# Reading an antibody interface with a Rhodococcus DNA topoisomerase

The target is DNA topoisomerase (ATP-hydrolyzing) from an unclassified Rhodococcus, possibly a single domain of it.

Target sequence: MSESMTGHGERLRVLRALQLCLDNTVEVMSVVAQSTDDDSAVAALKVRFGFDDLQARAVLAMQIRRFSATENAQLKREIAELEAALK

Starting antibody Fv, numbered sequentially along each chain: VH: EVQLLESGGGVVQPGGSLRLSCAASGFTFWLSAMNWVRQAPGRGLEWVSAIYFVGVLTYYADSVKGRFTISRDNSKNTLYLQMNSLRAEDTAVYYCAKGGSSSGGSSGLDYLAYWGQGTLVTVSS VL: DIVMTQSPLSLPVTPGEPASISCRSSQSLLYSNGKTYLDWYLQKPGQSPQLLIYLASNRASGVPDRFSGSGSGTDFTLKISRVEAEDVGVYYCMQNYDDPYTFGQGTRLEIK

Predicted complex (target, then binder):
Amino acid sequence: MSESMTGHGERLRVLRALQLCLDNTVEVMSVVAQSTDDDSAVAALKVRFGFDDLQARAVLAMQIRRFSATENAQLKREIAELEAALK
Amino acid sequence: EVQLLESGGGVVQPGGSLRLSCAASGFTFWLSAMNWVRQAPGRGLEWVSAIYFVGVLTYYADSVKGRFTISRDNSKNTLYLQMNSLRAEDTAVYYCAKGGSSSGGSSGLDYLAYWGQGTLVTVSS
Amino acid sequence: DIVMTQSPLSLPVTPGEPASISCRSSQSLLYSNGKTYLDWYLQKPGQSPQLLIYLASNRASGVPDRFSGSGSGTDFTLKISRVEAEDVGVYYCMQNYDDPYTFGQGTRLEIK
């Protein structure tokens, strides 16, 4: 049995990956577009960005509409607020 | 205004299946932690499951692992609970609950600030 | 699993009097970030639960200041400085320190 906050570390790692995705939109999309299936996209994201498996799957699951300039700015603010709340 | 509305409850035989839905509005759904909590008739509260962000992070109570699947459709602002291999002890009112506040900054925290009205699941022969 | 134990299980009170409910966890809920992952909820008769206190001592939006939470580590207290008729219901503590998240068994507050 662990004394640690199970799940909180995973959530923070995921949030940081989503933030990096929003900061590097074109590069992330390029990596995914060059991949042949979900498994190869996950592997490529892990290699290119140093993500763990959970982070890469989360980035791959993001909806493209979150990348628009207005939505991107709103989401970055919300992610920063969530990250601060979790610390 | 945060609104959560559960549906899909009903009467089912042991071993059967049901899918619960929770329609959500009034907050940034895809960033919010969403939970299912149940309450057997005349009994206390039991946390069932949680799902975070884009749906890749999920957690379950031991009593439901392998039988229940939590999921979300962030394009429809809807939370789901697929319940399979139902047992008599699964009989309960099932609540949908949102973690954190209605504004940003705390949406990923696990305190359950908003609750739906609940939907009754009865498992009986 | 973290076991949450409440006392008393039944609490009859006279309106205007103070009330105090205890909750004990089987392990510390204090994390290294300085936060204590304990909440209090009220379920009024015929209603869904509602959040009262989060992170041990923070009142949720709209909760009157007669409600206060305190404690650290494994021992927690919810206090109501002056009980009103609308405070009737079942009070639950919950830990969200580690999965599975667990509730206490509940304390039924009733008017004498």

Every structure here is computed, and every verdict on binding is a prediction from a modelled interface rather than a measurement.

## The helical face and its edges

The first mutant combines VH L57→F and VH L109→R. VH L57 lies against target E10, R11, V14 and L54, and VH L109 against target A85 and L86. It ranks far lower than the starting design, which remains the baseline. No reliable pose emerges, though a rigid ring may crowd the first site and a charge may suit the nonpolar second site poorly.

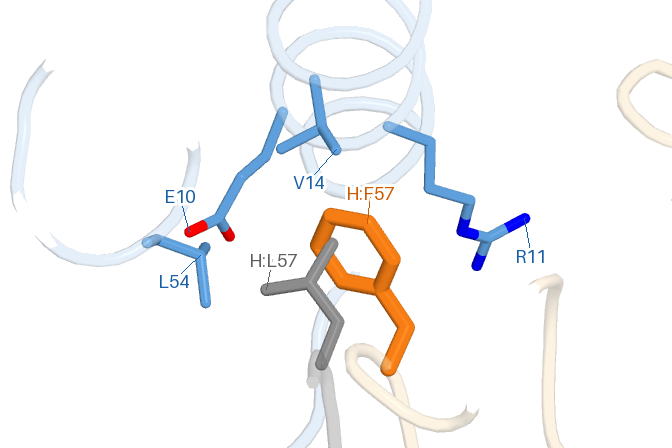
VH L57→F beside target E10, R11, V14 and L54, with the old side chain gray, the new one orange and target residues blue. In every panel, a dashed line is a polar contact in that particular model; the description keeps to bonds found in a majority of the models.

Next come VH W30→F and VH Y52→F. The tryptophan rests on target M62, R66 and L75, while the tyrosine packs against target R11 and hydrogen-bonds to it. This pair ranks far higher and becomes the baseline. Both phenylalanines keep the packing, without the bond to R11. VH L31 now reaches target I79 and VH V54 reaches target L18, although VH Y59 loses its bond to target E10. Smaller side chains may let the loops settle onto nonpolar surface, but neither replacement can be credited alone.

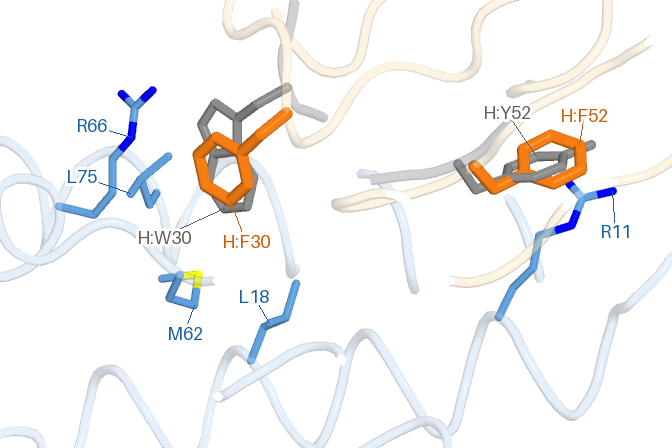
VH W30→F and VH Y52→F with target R11, L18, M62, R66 and L75.

The reversal VH F52→Y is paired with VL N33→S. VH F52 touches target R11; VL N33 touches target K87 and hydrogen-bonds to the backbone of target L86. The mutant ranks worse than the baseline. Tyrosine still meets R11, but serine only grazes K87, and VH V54 leaves target L18. Serine may be too short to make the backbone bond.

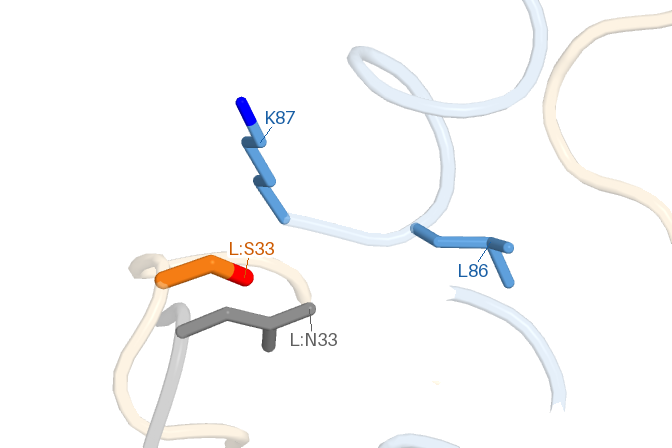
VL N33→S beside target L86 and K87.

VH F52→Y appears again, now with VH G108→I. The phenylalanine sits against target R11, and the glycine scarcely reaches target A85. This mutant outperforms the baseline in silico, and both replacements carry forward. Isoleucine packs against target R11 and L86, and its backbone hydrogen-bonds to R11. New bonds join VH S106 to target E78 and VL K35 to the target K87 backbone, while VH V56 loses target R57 and A58. A branched hydrocarbon plausibly fills space that glycine leaves empty, though its effect is not isolated.

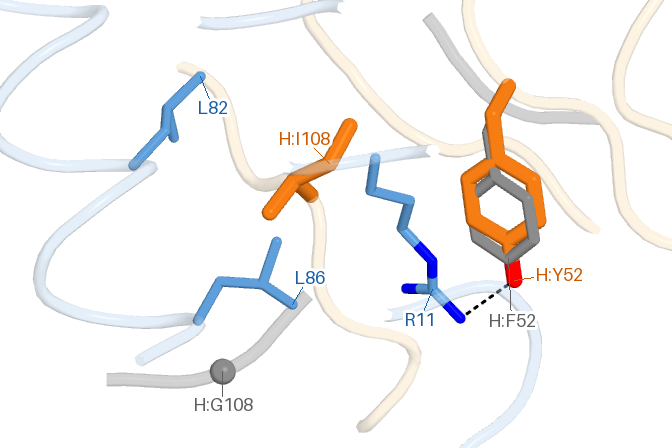
VH G108→I and VH F52→Y near target R11, L82 and L86, with the old binder laid onto the new pose.

On this baseline, VH L57→F accompanies VH S107→G. The leucine contacts target E10 and L54, and the serine brushes target L82. The result ranks far worse and is set aside. Phenylalanine keeps those partners and adds target V14, glycine stays marginal, and VL N33 loses its packing against target K87. These modest changes do not explain so large a drop.

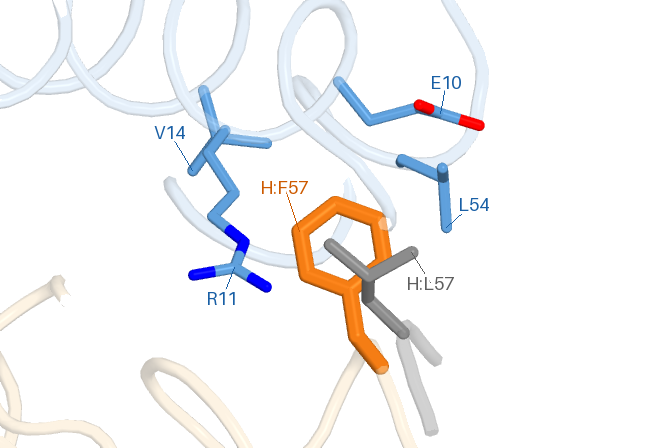
VH L57→F among target E10, R11, V14 and L54.

VH L31→Y alters a contact with target E78, I79 and L82, while VL Y37→V alters one with target M5. Together they underperform the baseline by a wide margin in silico. The pose shifts: the new tyrosine bonds to target E71 and touches Q74, valine finds no stable partner, and VH F30 leaves target M62 and L75. Contacts gained elsewhere apparently cannot make up for the lost nonpolar packing.

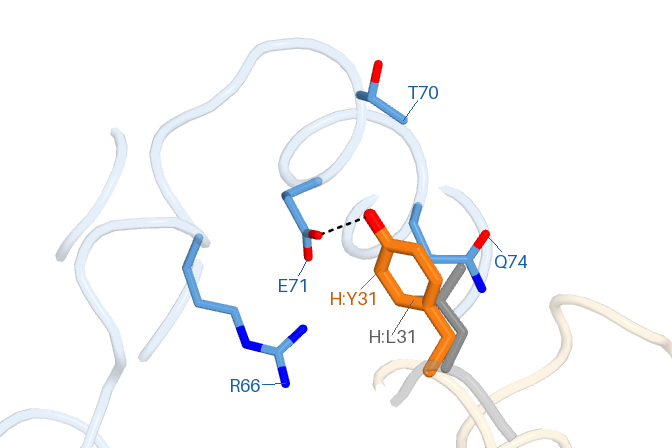
VH L31→Y near target R66, T70, E71 and Q74, with the old binder laid onto the new pose.

## The target's N-terminal loop

VL Y97→K and VL D98→N change neighbours that both touch and hydrogen-bond to target S4. VL Y97 also pairs its backbone with that of target M5 and T6. The mutant ranks much lower than the baseline. The backbone pairing survives and asparagine keeps S4, but lysine trades S4 for a bond to target S2, and VH S106 loses its bond to target E78. Lost ring packing or the more positive charge could be responsible.

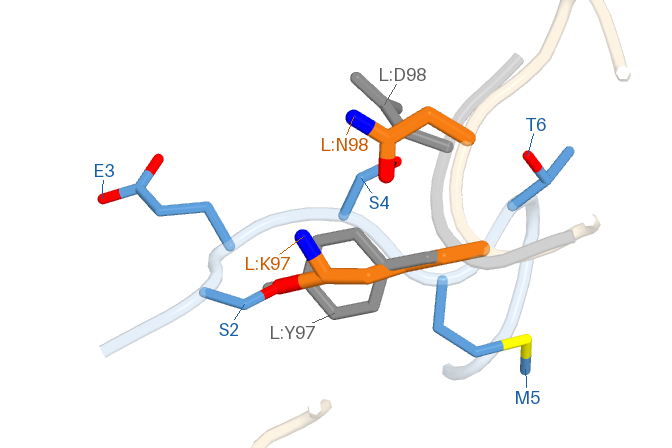
VL Y97→K and VL D98→N along target S2, E3, S4, M5 and T6.

VH Y59→G and VL Y101→E replace tyrosines that lean on target T6, the second also bonding to target R11. This combination ranks far worse than the baseline. Its placement is uncertain, but removing both rings plausibly leaves T6 without support.

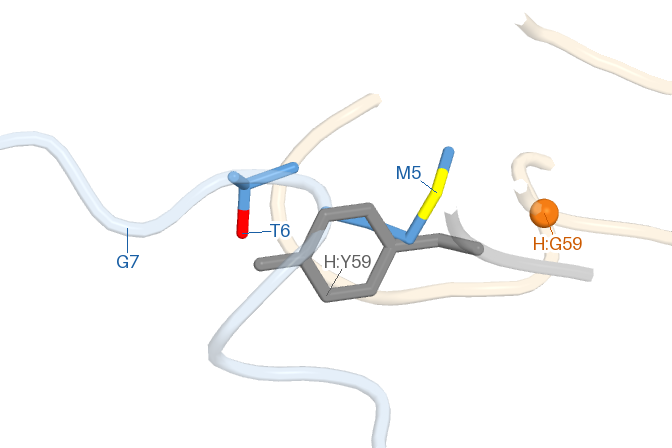
VH Y59→G beside target M5, T6 and G7.

VH S103→T changes a residue that only skims target E81, and VL Y97→H revisits the tyrosine lying along target S4, M5 and T6. The baseline ranks far higher than this mutant, which has no dependable pose. Histidine may not reproduce tyrosine's fit at S4, although threonine could also matter.

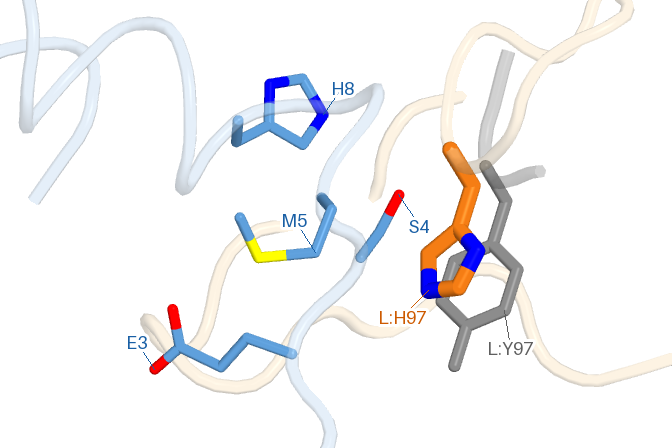
VL Y97→H with target E3, S4, M5 and H8.

## Target R11 and the surrounding patches

VH L109→F is tested with VL Y37→M. The leucine covers target A85 and L86, and the tyrosine meets target M5. In silico, the pair heavily underperforms the baseline, and its contacts cannot be assigned reliably. Both sites remain hydrophobic, which suggests that shape matters too.

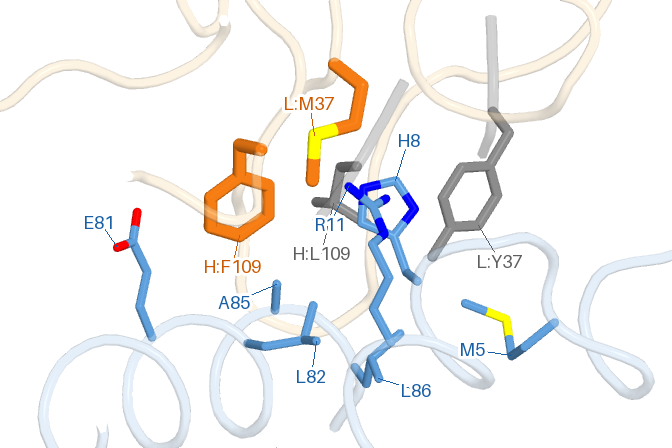
VH L109→F and VL Y37→M with target residues including M5, R11, A85 and L86.

VH Y52→W and VL Y37→F exchange the aromatics touching target R11 and M5, respectively. The mutant ranks far lower than the baseline. Phenylalanine keeps M5 and tryptophan adds target V14 and L15, yet VH F53 and VH I108 stop packing against R11, and VH L109 leaves target A85. The larger ring may win its contacts at its neighbours' expense.

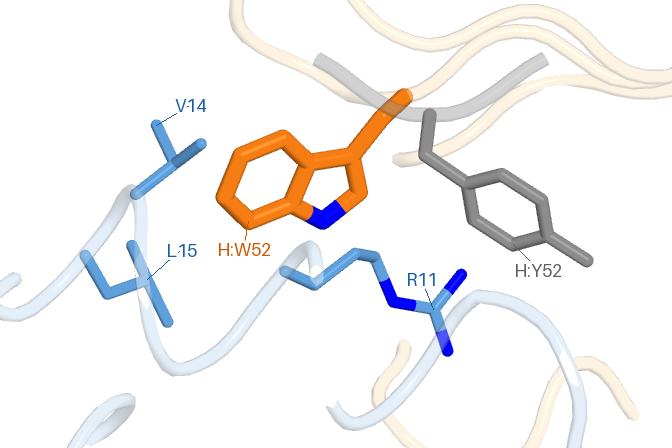
VH Y52→W against target R11, V14 and L15.

Another mutant joins VH F30→H, at the patch of target M62, R66 and L75, to VH G105→Y, where glycine has no lasting target contact. It ranks much worse than the baseline and cannot be placed with confidence. Histidine may be too polar for the patch, or tyrosine may restrict a loop that needs glycine's flexibility.

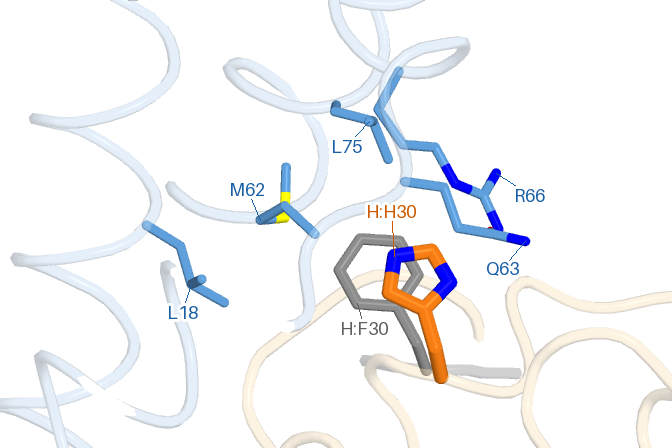
VH F30→H near target L18, M62, Q63, R66 and L75, with the mutant laid onto the earlier design's pose.

Consider VH F53→Y with VL Y31→L. VH F53 nestles against target R11, V14, L15 and L18; VL Y31 spans target E3, S4, M5 and H8, hydrogen-bonding to H8. These replacements sharply underperform the baseline in silico, leaving no trustworthy pose. A hydroxyl may be costly among nonpolar residues, and leucine offers neither a broad ring nor a side-chain hydrogen bond.

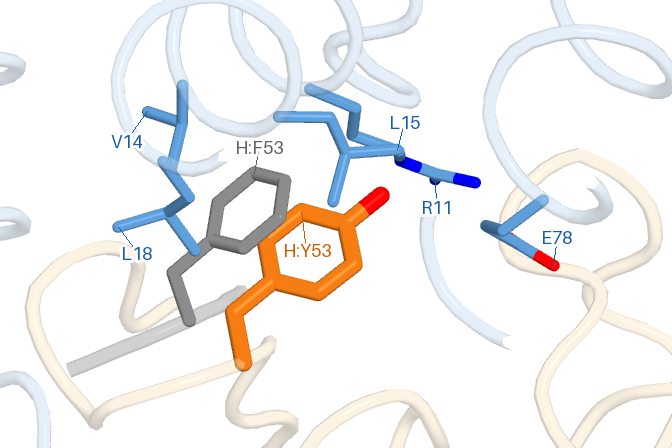
VH F53→Y among target R11, V14, L15, L18 and E78.

VH Y52→I comes with VL K35→F. The tyrosine flanks target R11, and the lysine bonds to the backbone of target A85 and K87. Against the baseline, this ranks far lower. The geometry is unresolved, but phenylalanine cannot donate lysine's hydrogen bonds, and isoleucine may suit arginine less well than a flat ring does.

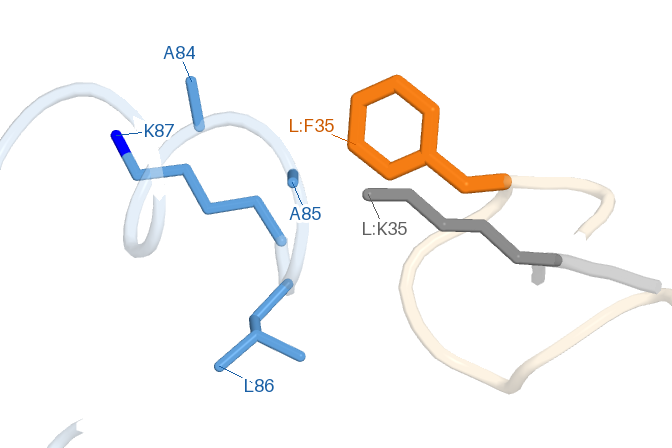
VL K35→F beside target A84, A85, L86 and K87.

VH Y52→D and VH F53→M change adjacent rings on target R11, the latter also reaching target V14, L15 and L18. The mutant ranks far worse, so the baseline stands. No convincing pose is found. Although aspartate could in principle pair with arginine, the loss of aromatic packing may outweigh that attraction.

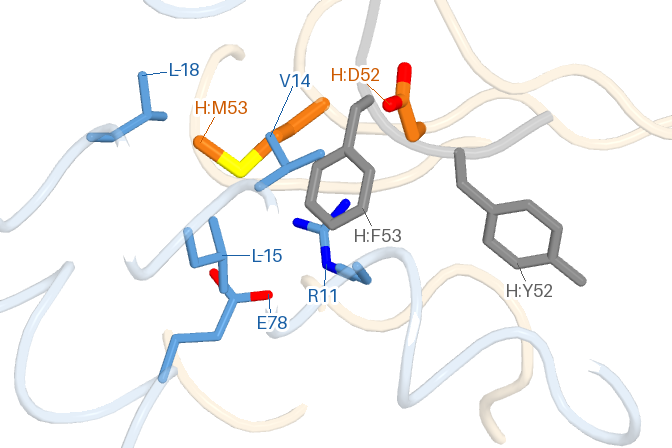
VH F53→M and VH Y52→D with target R11, V14, L15, L18 and E78.

## The whole interface

The best design carries VH W30→F and VH G108→I, with VH Y52 restored. It ranks far higher than the start, and its interface is predicted with confidence.

Final sequence: VH: EVQLLESGGGVVQPGGSLRLSCAASGFTFFLSAMNWVRQAPGRGLEWVSAIYFVGVLTYYADSVKGRFTISRDNSKNTLYLQMNSLRAEDTAVYYCAKGGSSSGGSSILDYLAYWGQGTLVTVSS VL: DIVMTQSPLSLPVTPGEPASISCRSSQSLLYSNGKTYLDWYLQKPGQSPQLLIYLASNRASGVPDRFSGSGSGTDFTLKISRVEAEDVGVYYCMQNYDDPYTFGQGTRLEIK

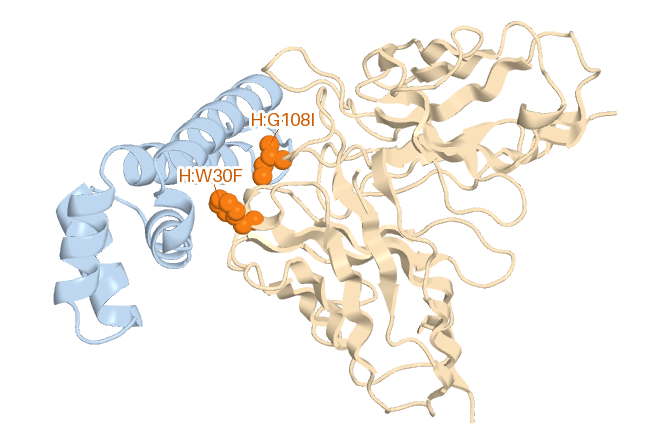
The final complex, with the target pale blue, the binder pale orange and side chains that differ from the start as orange spheres.

The predictions favor a binder that surrounds target R11 with tyrosine or phenylalanine at VH 52, phenylalanine at VH 53, isoleucine at VH 108 and a salt bridge from VH D110. Along the helical face, they favor phenylalanine at VH 30 and leucines at VH 31, 57 and 109. The preferred design holds the target's N-terminal loop with tyrosines at VL 31, 37, 97 and 101 and VH 59, and its C-terminal backbone with the hydrogen-bond donors VL N33 and VL K35.

Because replacements come in pairs, each preference is an inference. Taken together, the predictions argue against enlarging those leucines, placing tryptophan at VH 52, adding polarity to nonpolar patches, or removing the rings and donors that hold the target's two ends.